Recognition of a Clostridium CdiI domain protein by a helical minibinder

A histidine on a loop is the landmark of this site on the target, a CdiI immunity protein domain-containing protein from Clostridium. Just before it in the chain, a helix carries two consecutive glycines, whose lack of side chains leaves the backbone open to approach. Hydrophobic and acidic residues make up most of the remaining surface.

Target sequence: MEWKEKLEIFLGGTFHQDIESPENAIKEYSDLWKESLLDITNAINNFMNSDLSIDEKNEFIERNTEIYFPAMQKEPIAWLNEVNIFFKKELLK

The binder has 66 residues and meets the target mainly through its first helix, with further contacts from its second helix and its N-terminal loop.

Starting binder sequence: SARTPEEIIRIAREIALIRRKHWEARFGDEEEVEERLRRFLAEFFARKGALELANDPELIEEIVRQ

Folding the sequences together gives this model.
């Protein structure tokens, strides 16, 4: 699945051990990889609309990031939806 | 469901490009960036069950310098 690989690459490249915060990493990505934002939002949309279960979607996100989601008090899916909303806003500028 | 070594390498290359750009923006020392890339690649390949790739320094250096 093309969207799965693209999302894996985005998550693995962006949310690693040396980021200051997930919020900072998201902003940096949008500044450095602006030409990729449409493709990333499309990949996230396809992921959200896939027939993976909620547990499978959460596991995929956790497996591909170094983020500790219990400390954020958010489900990984909810967090990724916020990322997608941020990127969609960036695309309107 | 199982990925080929070629798919794993391609994914590793793409992730490395993203991480390099982030680390270059934060660190002015090329040696520090390259060492982080080497560690990432070894860990990534091992996590994917590709131990032959994780232990291939020629491949890892090629990806670091791509």
């Amino acid at each position: 699945m093309e969207w799965k690989e693209k999302l894996e690459i985005f998550l693995g490249g962006t949310f690693h051990q040396d980021i200051e915060s997930p919020e900072n990493a998201i902003k940096e990505y949008s500044d450095l990889w602006k030409e990729s934002l449409l493709d990333i939002t499309n990949a996230i949309n396809n992921f959200m609309n896939s027939d993976l279960s909620i547990d499978e979607k959460n596991e995929f996100i956790e497996r591909n990031t170094e983020i500790y989601f219990p400390a954020m008090q958010k489900e990984p899916i909810a967090w990724l939806n916020e990322v997608n909303i941020f990127f969609k806003k960036e695309l309107l500028k | 469901s199982a990925r080929t070594p070629e798919e794993i390498i391609r994914i590793a290359r793409e992730i490395a490009l993203i991480r390099r750009k982030h680390w270059e923006a934060r660190f002015g020392d090329e040696e520090e960036v390259e060492e982080r890339l080497r560690r990432f690649l070894a860990e990534f390949f091992a996590r994917k069950g590709a131990l032959e790739l994780a232990n291939d320094p020629e491949l890892i250096e090629e990806i670091v310098r791509q």

All structures and effects on binding described here come from computation, not from experiment. Each variant carries one mutation and is compared with the parent, meaning the best design up to that point.

1. W23Y replaces a tryptophan in the binder's first helix that lies against target His16 and forms a hydrogen bond with target Asp18. The variant underperforms in silico and is set aside. Tyrosine still meets His16 but loses the hydrogen bond, while binder Phe27 and Arg36 settle against Asp18. The indole probably combines ring contact and hydrogen bonding in a geometry that the phenol cannot copy.

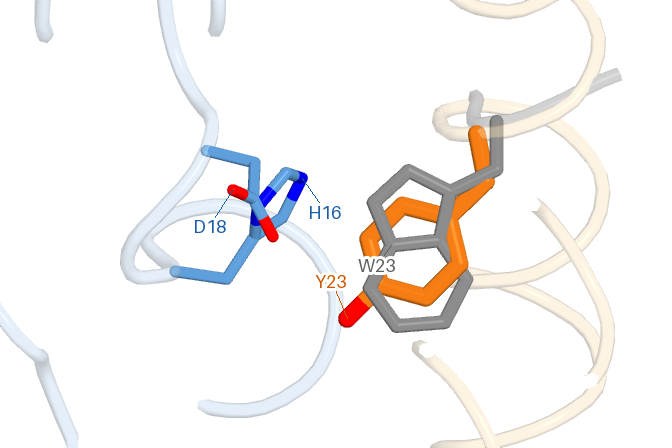
W23Y is shown beside target His16 and Asp18, with the old side chain in gray, the new one in orange and target residues in blue. Dashes in these pictures mark polar contacts in a single prediction; only those that persist from model to model count as bonds in the text.

2. In the second helix, R36G removes an arginine that forms a salt bridge with target Asp18. The mutation is predicted to destabilize the complex severely, so the parent stands. Glycine makes no lasting contact with the target. The lost charge pair is not necessarily the cause, since glycine also frees the backbone and may weaken the helix itself.

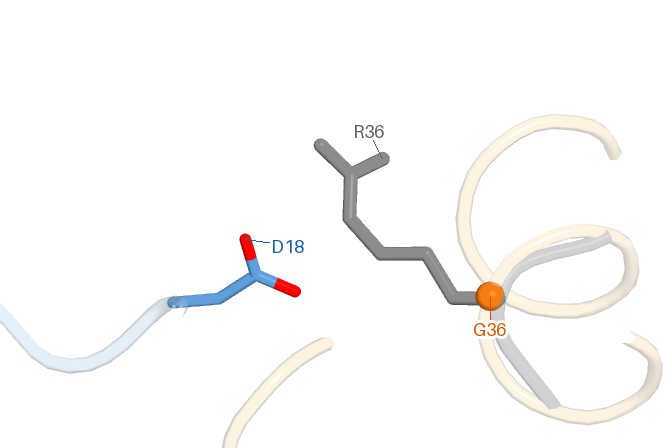
R36G is shown with target Asp18.

3. Binder Arg19, in the first helix, donates a hydrogen bond to the backbone of target Gly12 and rests against target Gly13 and His16. R19L exchanges it for leucine. This is predicted to diminish binding greatly and is not kept. Leucine preserves the packing but cannot form the hydrogen bond, and the links from binder Trp23 to target Asp18 and from binder Lys48 to target Glu8 also disappear. Nonpolar contact alone seems insufficient beside this exposed backbone.

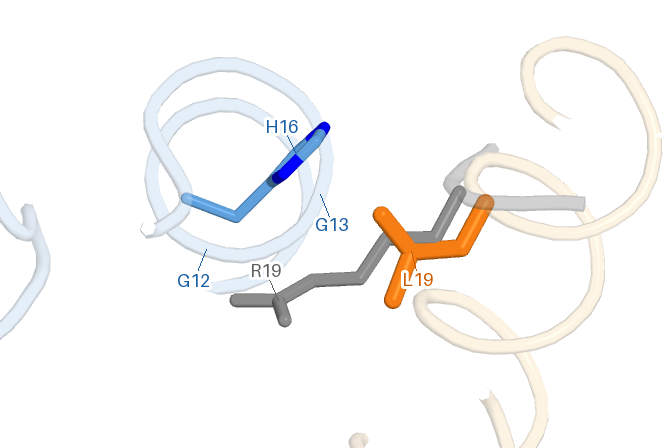
R19L is shown with target Gly12, Gly13 and His16.

4. I15W enlarges a first-helix isoleucine that fits against target Ile9 and Gly12. The variant underperforms by a wide margin in silico and is dropped. Tryptophan touches target Ile9 and both glycines and bonds to the Ile9 backbone, but binder Ile11, Ile18 and Trp23 lose their packing against target Glu5, Ile9 and His16, respectively. The large ring probably acts as a wedge, gaining contacts at its neighbours' expense.

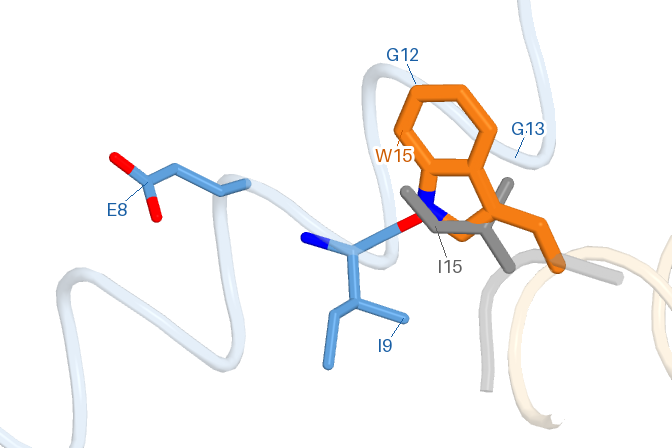
I15W is shown with target Glu8, Ile9, Gly12 and Gly13.

5. I15S puts a small polar residue in place of the same isoleucine, over target Ile9 and Gly12. Predicted binding is essentially unchanged, and the parent is retained. Serine trades the packing for a hydrogen bond to the Ile9 backbone. Binder Arg19 moves its backbone bond from target Gly12 to Gly13, binder Ile11 and Ala25 gain contact with target Glu8 and Leu32, and binder Trp23 loses its bond to target Asp18. A small side chain apparently leaves room for compensating adjustments.

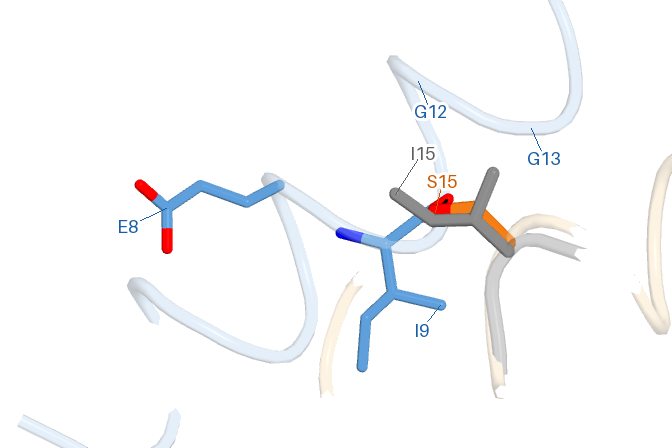
I15S is shown with target Glu8, Ile9, Gly12 and Gly13.

6. I11K introduces a positive charge in the first helix, where isoleucine touches target Glu5. The mutation is predicted to destabilize the complex and is discarded. Lysine reaches target Glu5 and Ile9 and pairs with target Glu8, but binder Lys48 loses its own bridge to Glu8. Binder Ile15 and Lys21 lose packing against target Gly12 and Leu32, and binder Glu14 comes close to the like charge of Glu5. The new salt bridge may simply displace an existing one while disturbing the fit.

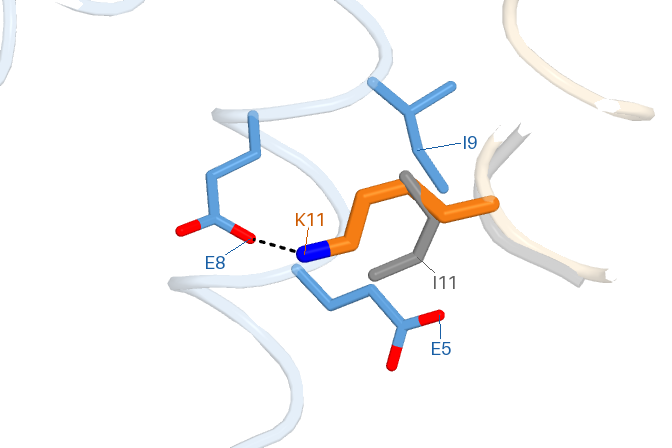
I11K is shown with target Glu5, Glu8 and Ile9.

7. R47K alters a second-helix arginine that is paired with target Glu66, keeping its positive charge. The variant outperforms the parent in silico and takes its place. Lysine gives up the salt bridge for a hydrogen bond to the backbone of target Arg63, and binder His22 gains one to the backbone of target Asp18. The benefit may come from a small resettling of the interface as much as from the lysine itself.

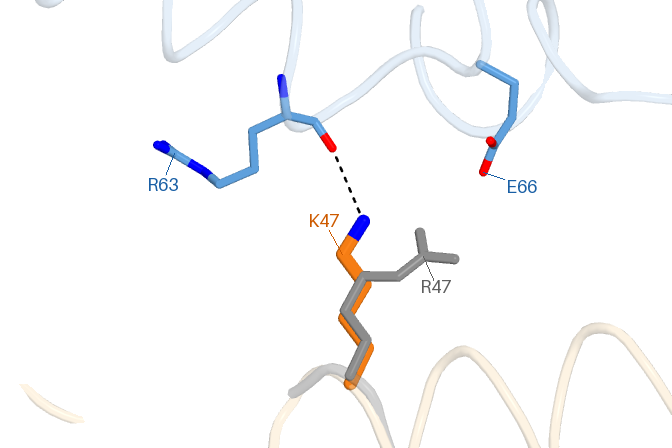
R47K is shown with target Arg63 and Glu66.

8. With Lys47 now in place, A25R lengthens a first-helix alanine that only grazes target Glu28. The mutation is predicted to boost binding and is carried forward. Arginine lies along target Glu28 and Leu32 and forms a salt bridge with the glutamate. Binder Trp23 gains packing against target Asp18, while binder His22 loses its packing against Glu28. The longer side chain probably helps by covering surface that alanine leaves open, though this variant cannot separate reach from charge.

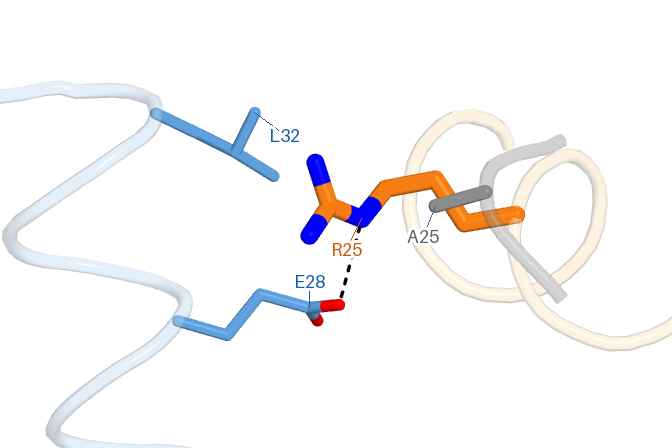
A25R is shown with target Glu28 and Leu32.

9. In the binder's N-terminal loop, R3Y replaces an arginine that forms a salt bridge with target Glu8. The variant performs on a par with the parent in silico and is not adopted. Tyrosine rests against Glu8 and forms a hydrogen bond with it, while binder Glu7 approaches the similarly charged target Glu5. A neutral donor seems able to stand in for the charge here.

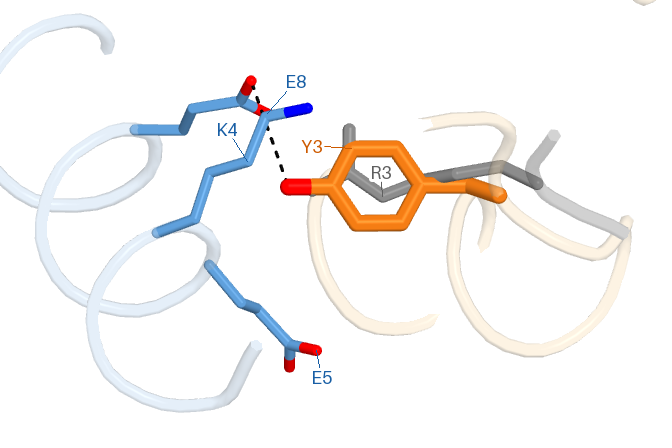
R3Y is shown with target Lys4, Glu5 and Glu8.

10. I15K places lysine where the parent's isoleucine now covers target Ile9, Gly12 and Gly13. It is predicted to destabilize the complex greatly, and isoleucine stays. No reliable bound arrangement emerges for this variant, so its contacts cannot be described. A long, charged side chain plausibly finds neither room nor enough water where the two helices approach so closely.

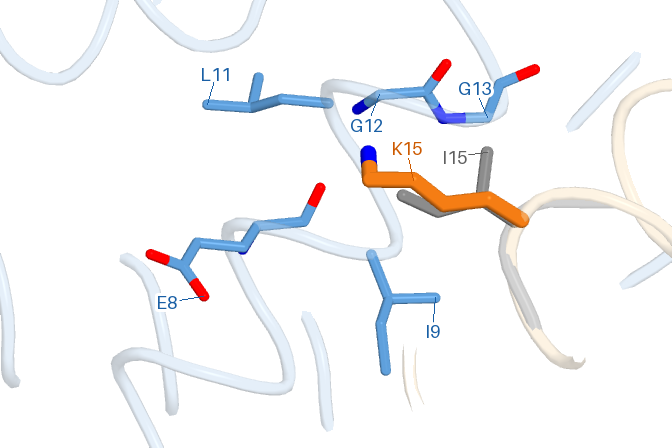
I15K, overlaid on the parent's pose, is shown with target Glu8, Ile9, Leu11, Gly12 and Gly13.

11. R19G strips the side chain from binder Arg19, which in this parent pairs with target Glu66 as well as bonding to the target's Gly12 backbone and touching its Gly13 and His16. The variant underperforms badly in silico and is abandoned. Glycine merely brushes Gly13. Binder Phe40 comes against His16, and binder Ile18 loses touch with target Tyr29. The loss of nearly all the arginine's interactions is the likely cause, perhaps compounded by a more flexible helix.

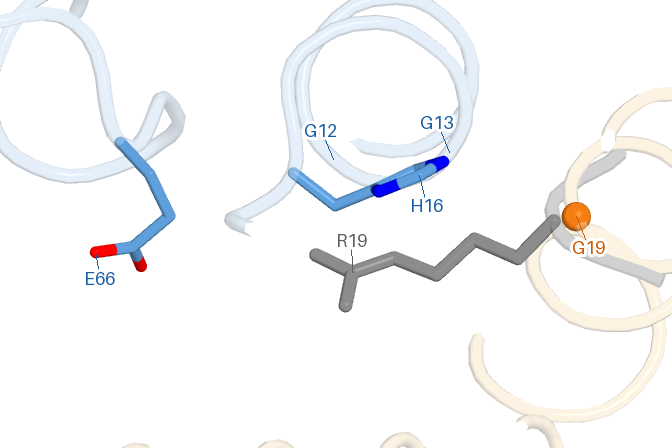
R19G is shown with target Gly12, Gly13, His16 and Glu66.

12. Binder Lys21, in the first helix, leans on target Trp33, and K21I converts it to isoleucine. The predicted stability of the complex is about the same, so lysine remains. Isoleucine keeps the Trp33 contact, while binder Phe27 gains contact with target Asp18 and binder Ile18 loses it with target Tyr29. The tryptophan appears to accept a hydrocarbon surface from either residue.

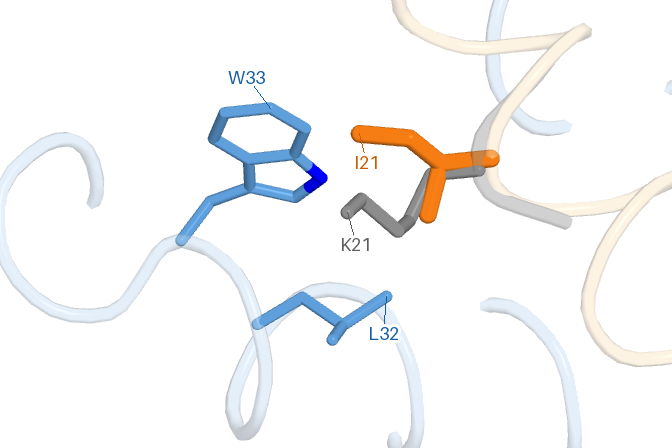
K21I is shown with target Leu32 and Trp33.

13. R36A substitutes alanine for the second-helix arginine that pairs with target Asp18. Predicted binding holds steady, and the parent is unchanged. Like glycine in variant 2, alanine has no persistent contact with the target, so the salt bridge looks dispensable. Alanine favors helices and glycine does not, which suggests that the earlier penalty arose in the backbone, although the two variants have different parents.

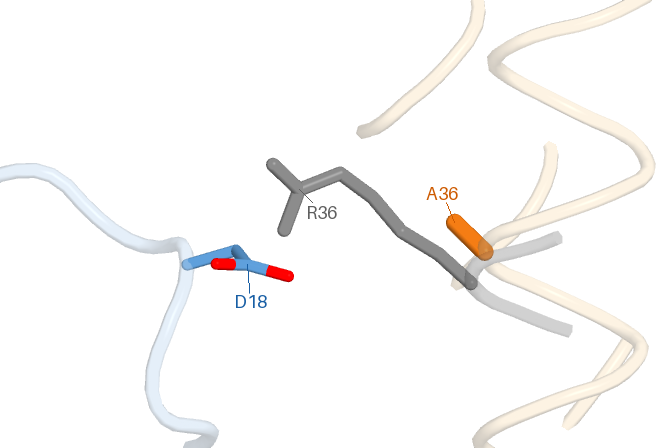
R36A is shown with target Asp18.

14. R25L exchanges binder Arg25, which lies along target Glu28 and Leu32 and pairs with the former, for leucine. The variant roughly matches the parent in silico, and arginine is kept. Leucine retains only the Leu32 contact. Since losing the salt bridge costs so little, the gain over alanine in variant 8 may owe more to reaching Leu32 than to charge.

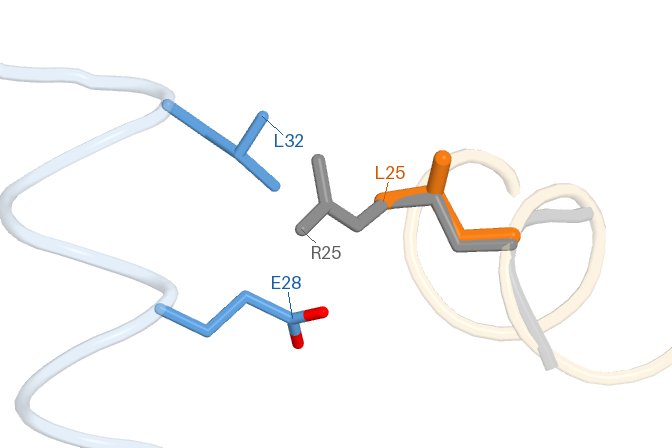
R25L is shown with target Glu28 and Leu32.

15. I18E puts an acid in the first helix, where isoleucine nestles among target Ile9, Gly13, Tyr29 and Trp33. The mutation is predicted to diminish binding sharply and is rejected. Glutamate touches only Trp33, and binder Ile15 and His22 lose contact with target Gly13 and Ile19, respectively. Burying a carboxylate in a hydrophobic hollow is probably too costly, particularly on an already acidic target.

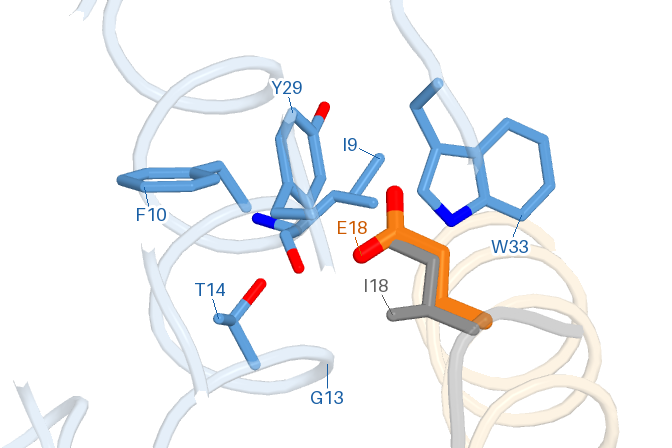
I18E is shown with target Ile9, Phe10, Gly13, Thr14, Tyr29 and Trp33.

16. R19H installs histidine in place of the binder arginine that engages target Gly12, Gly13, His16 and Glu66. The variant underperforms in silico and is not carried forward. Histidine bonds to the backbone of both glycines and keeps the packing against Gly13 and His16, but the Glu66 salt bridge is gone. Binder Trp23 loses packing against target His16 and Asp18, and binder His22 shifts from target Ile19 to Glu28. The backbone bonds may explain why histidine costs less than leucine or glycine, though it lacks arginine's reach and dependable charge.

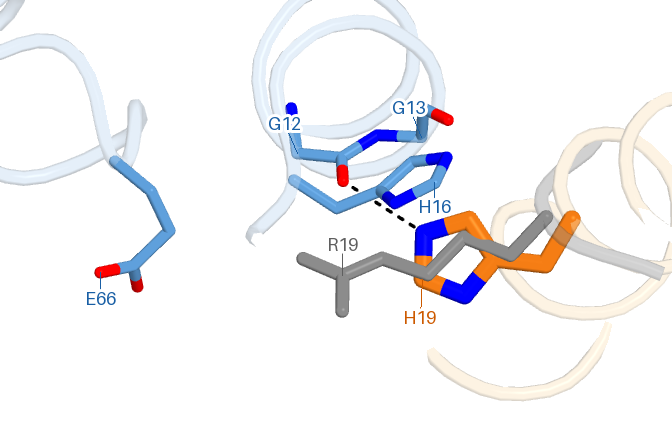
R19H is shown with target Gly12, Gly13, His16 and Glu66.

17. R65H changes an arginine in the binder's fourth helix that has no sustained contact with the target. The mutation is predicted to leave the complex about as stable as before and is not adopted. Histidine likewise stays clear of the target, consistent with a position outside the interface.

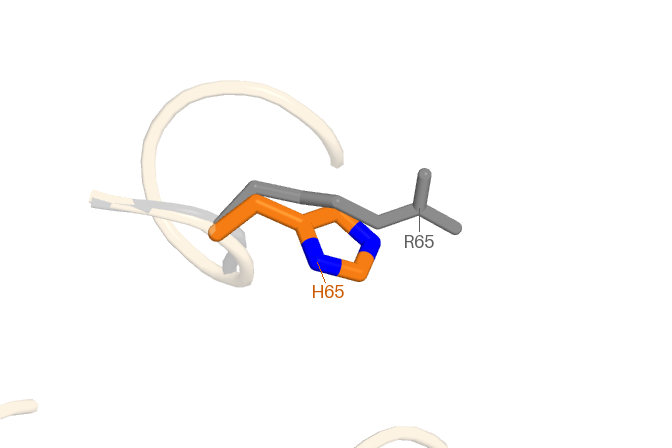
R65H is shown with no target residue near enough to be drawn.

18. R19Y brings tyrosine to binder position 19, where arginine bonds to the backbone of target Gly12, touches target Gly13 and His16, and pairs with target Glu66. It is predicted to destabilize the complex strongly, and the parent stands. Tyrosine keeps His16 and bonds to target Asp18, leaving the glycines and Glu66. Binder Trp23 loses its own bond to Asp18, and binder His22 parts from target Ile19. New contacts from binder Phe40 to His16 and binder Glu43 to target Gln17 apparently cannot replace the hold on the glycine backbone.

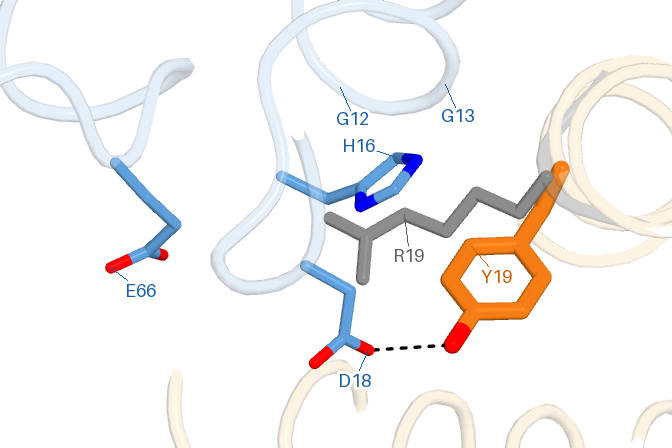
R19Y is shown with target Gly12, Gly13, His16, Asp18 and Glu66.

The best design overall is variant 8, which carries R47K and A25R. It far outperforms the starting binder in silico, and its interface is predicted with confidence. The bond from binder Lys47 to target Arg63 is not among its steady contacts, so the contacts only partly explain that mutation's benefit.

Final binder sequence: SARTPEEIIRIAREIALIRRKHWERRFGDEEEVEERLRRFLAEFFAKKGALELANDPELIEEIVRQ

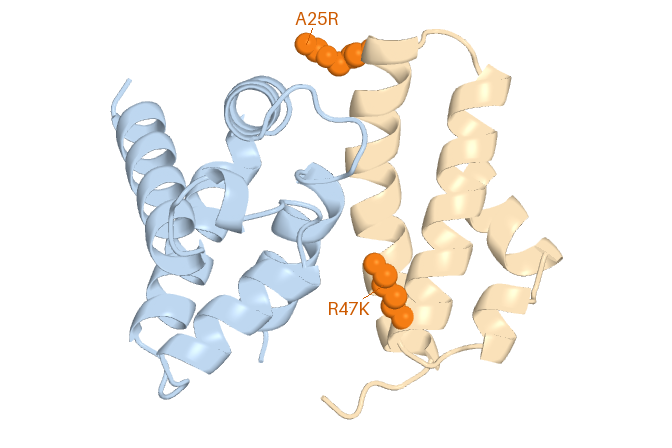
The final complex is shown with the target in pale blue, the binder in pale orange and the side chains that differ from the start as orange spheres.

The predictions favor a binder that lays one helix closely across target Gly12 and Gly13. Binder position 18 is best hydrophobic, with isoleucine filling the space among target Ile9, Tyr29 and Trp33. Position 15 calls for a compact side chain such as isoleucine or serine. At position 19, arginine surpasses every replacement tried, probably because it combines a backbone hydrogen bond, packing against target His16 and a salt bridge to target Glu66. At position 23, tryptophan is preferred to tyrosine for engaging the target's His16 and Asp18.

Around this core, the predictions favor a side chain at binder position 25 long enough to reach target Leu32, whether arginine or leucine, and lysine over arginine at position 47. The positive charges at binder positions 3, 21, 25 and 36 each appear replaceable, so an acidic target does not reward every salt bridge. The changes to avoid are a bulky ring or lysine at 15, an acid at 18, loss of the arginine at 19, glycine in the helix at 36, and a lysine at 11 that appears to compete for a target glutamate that already has a partner.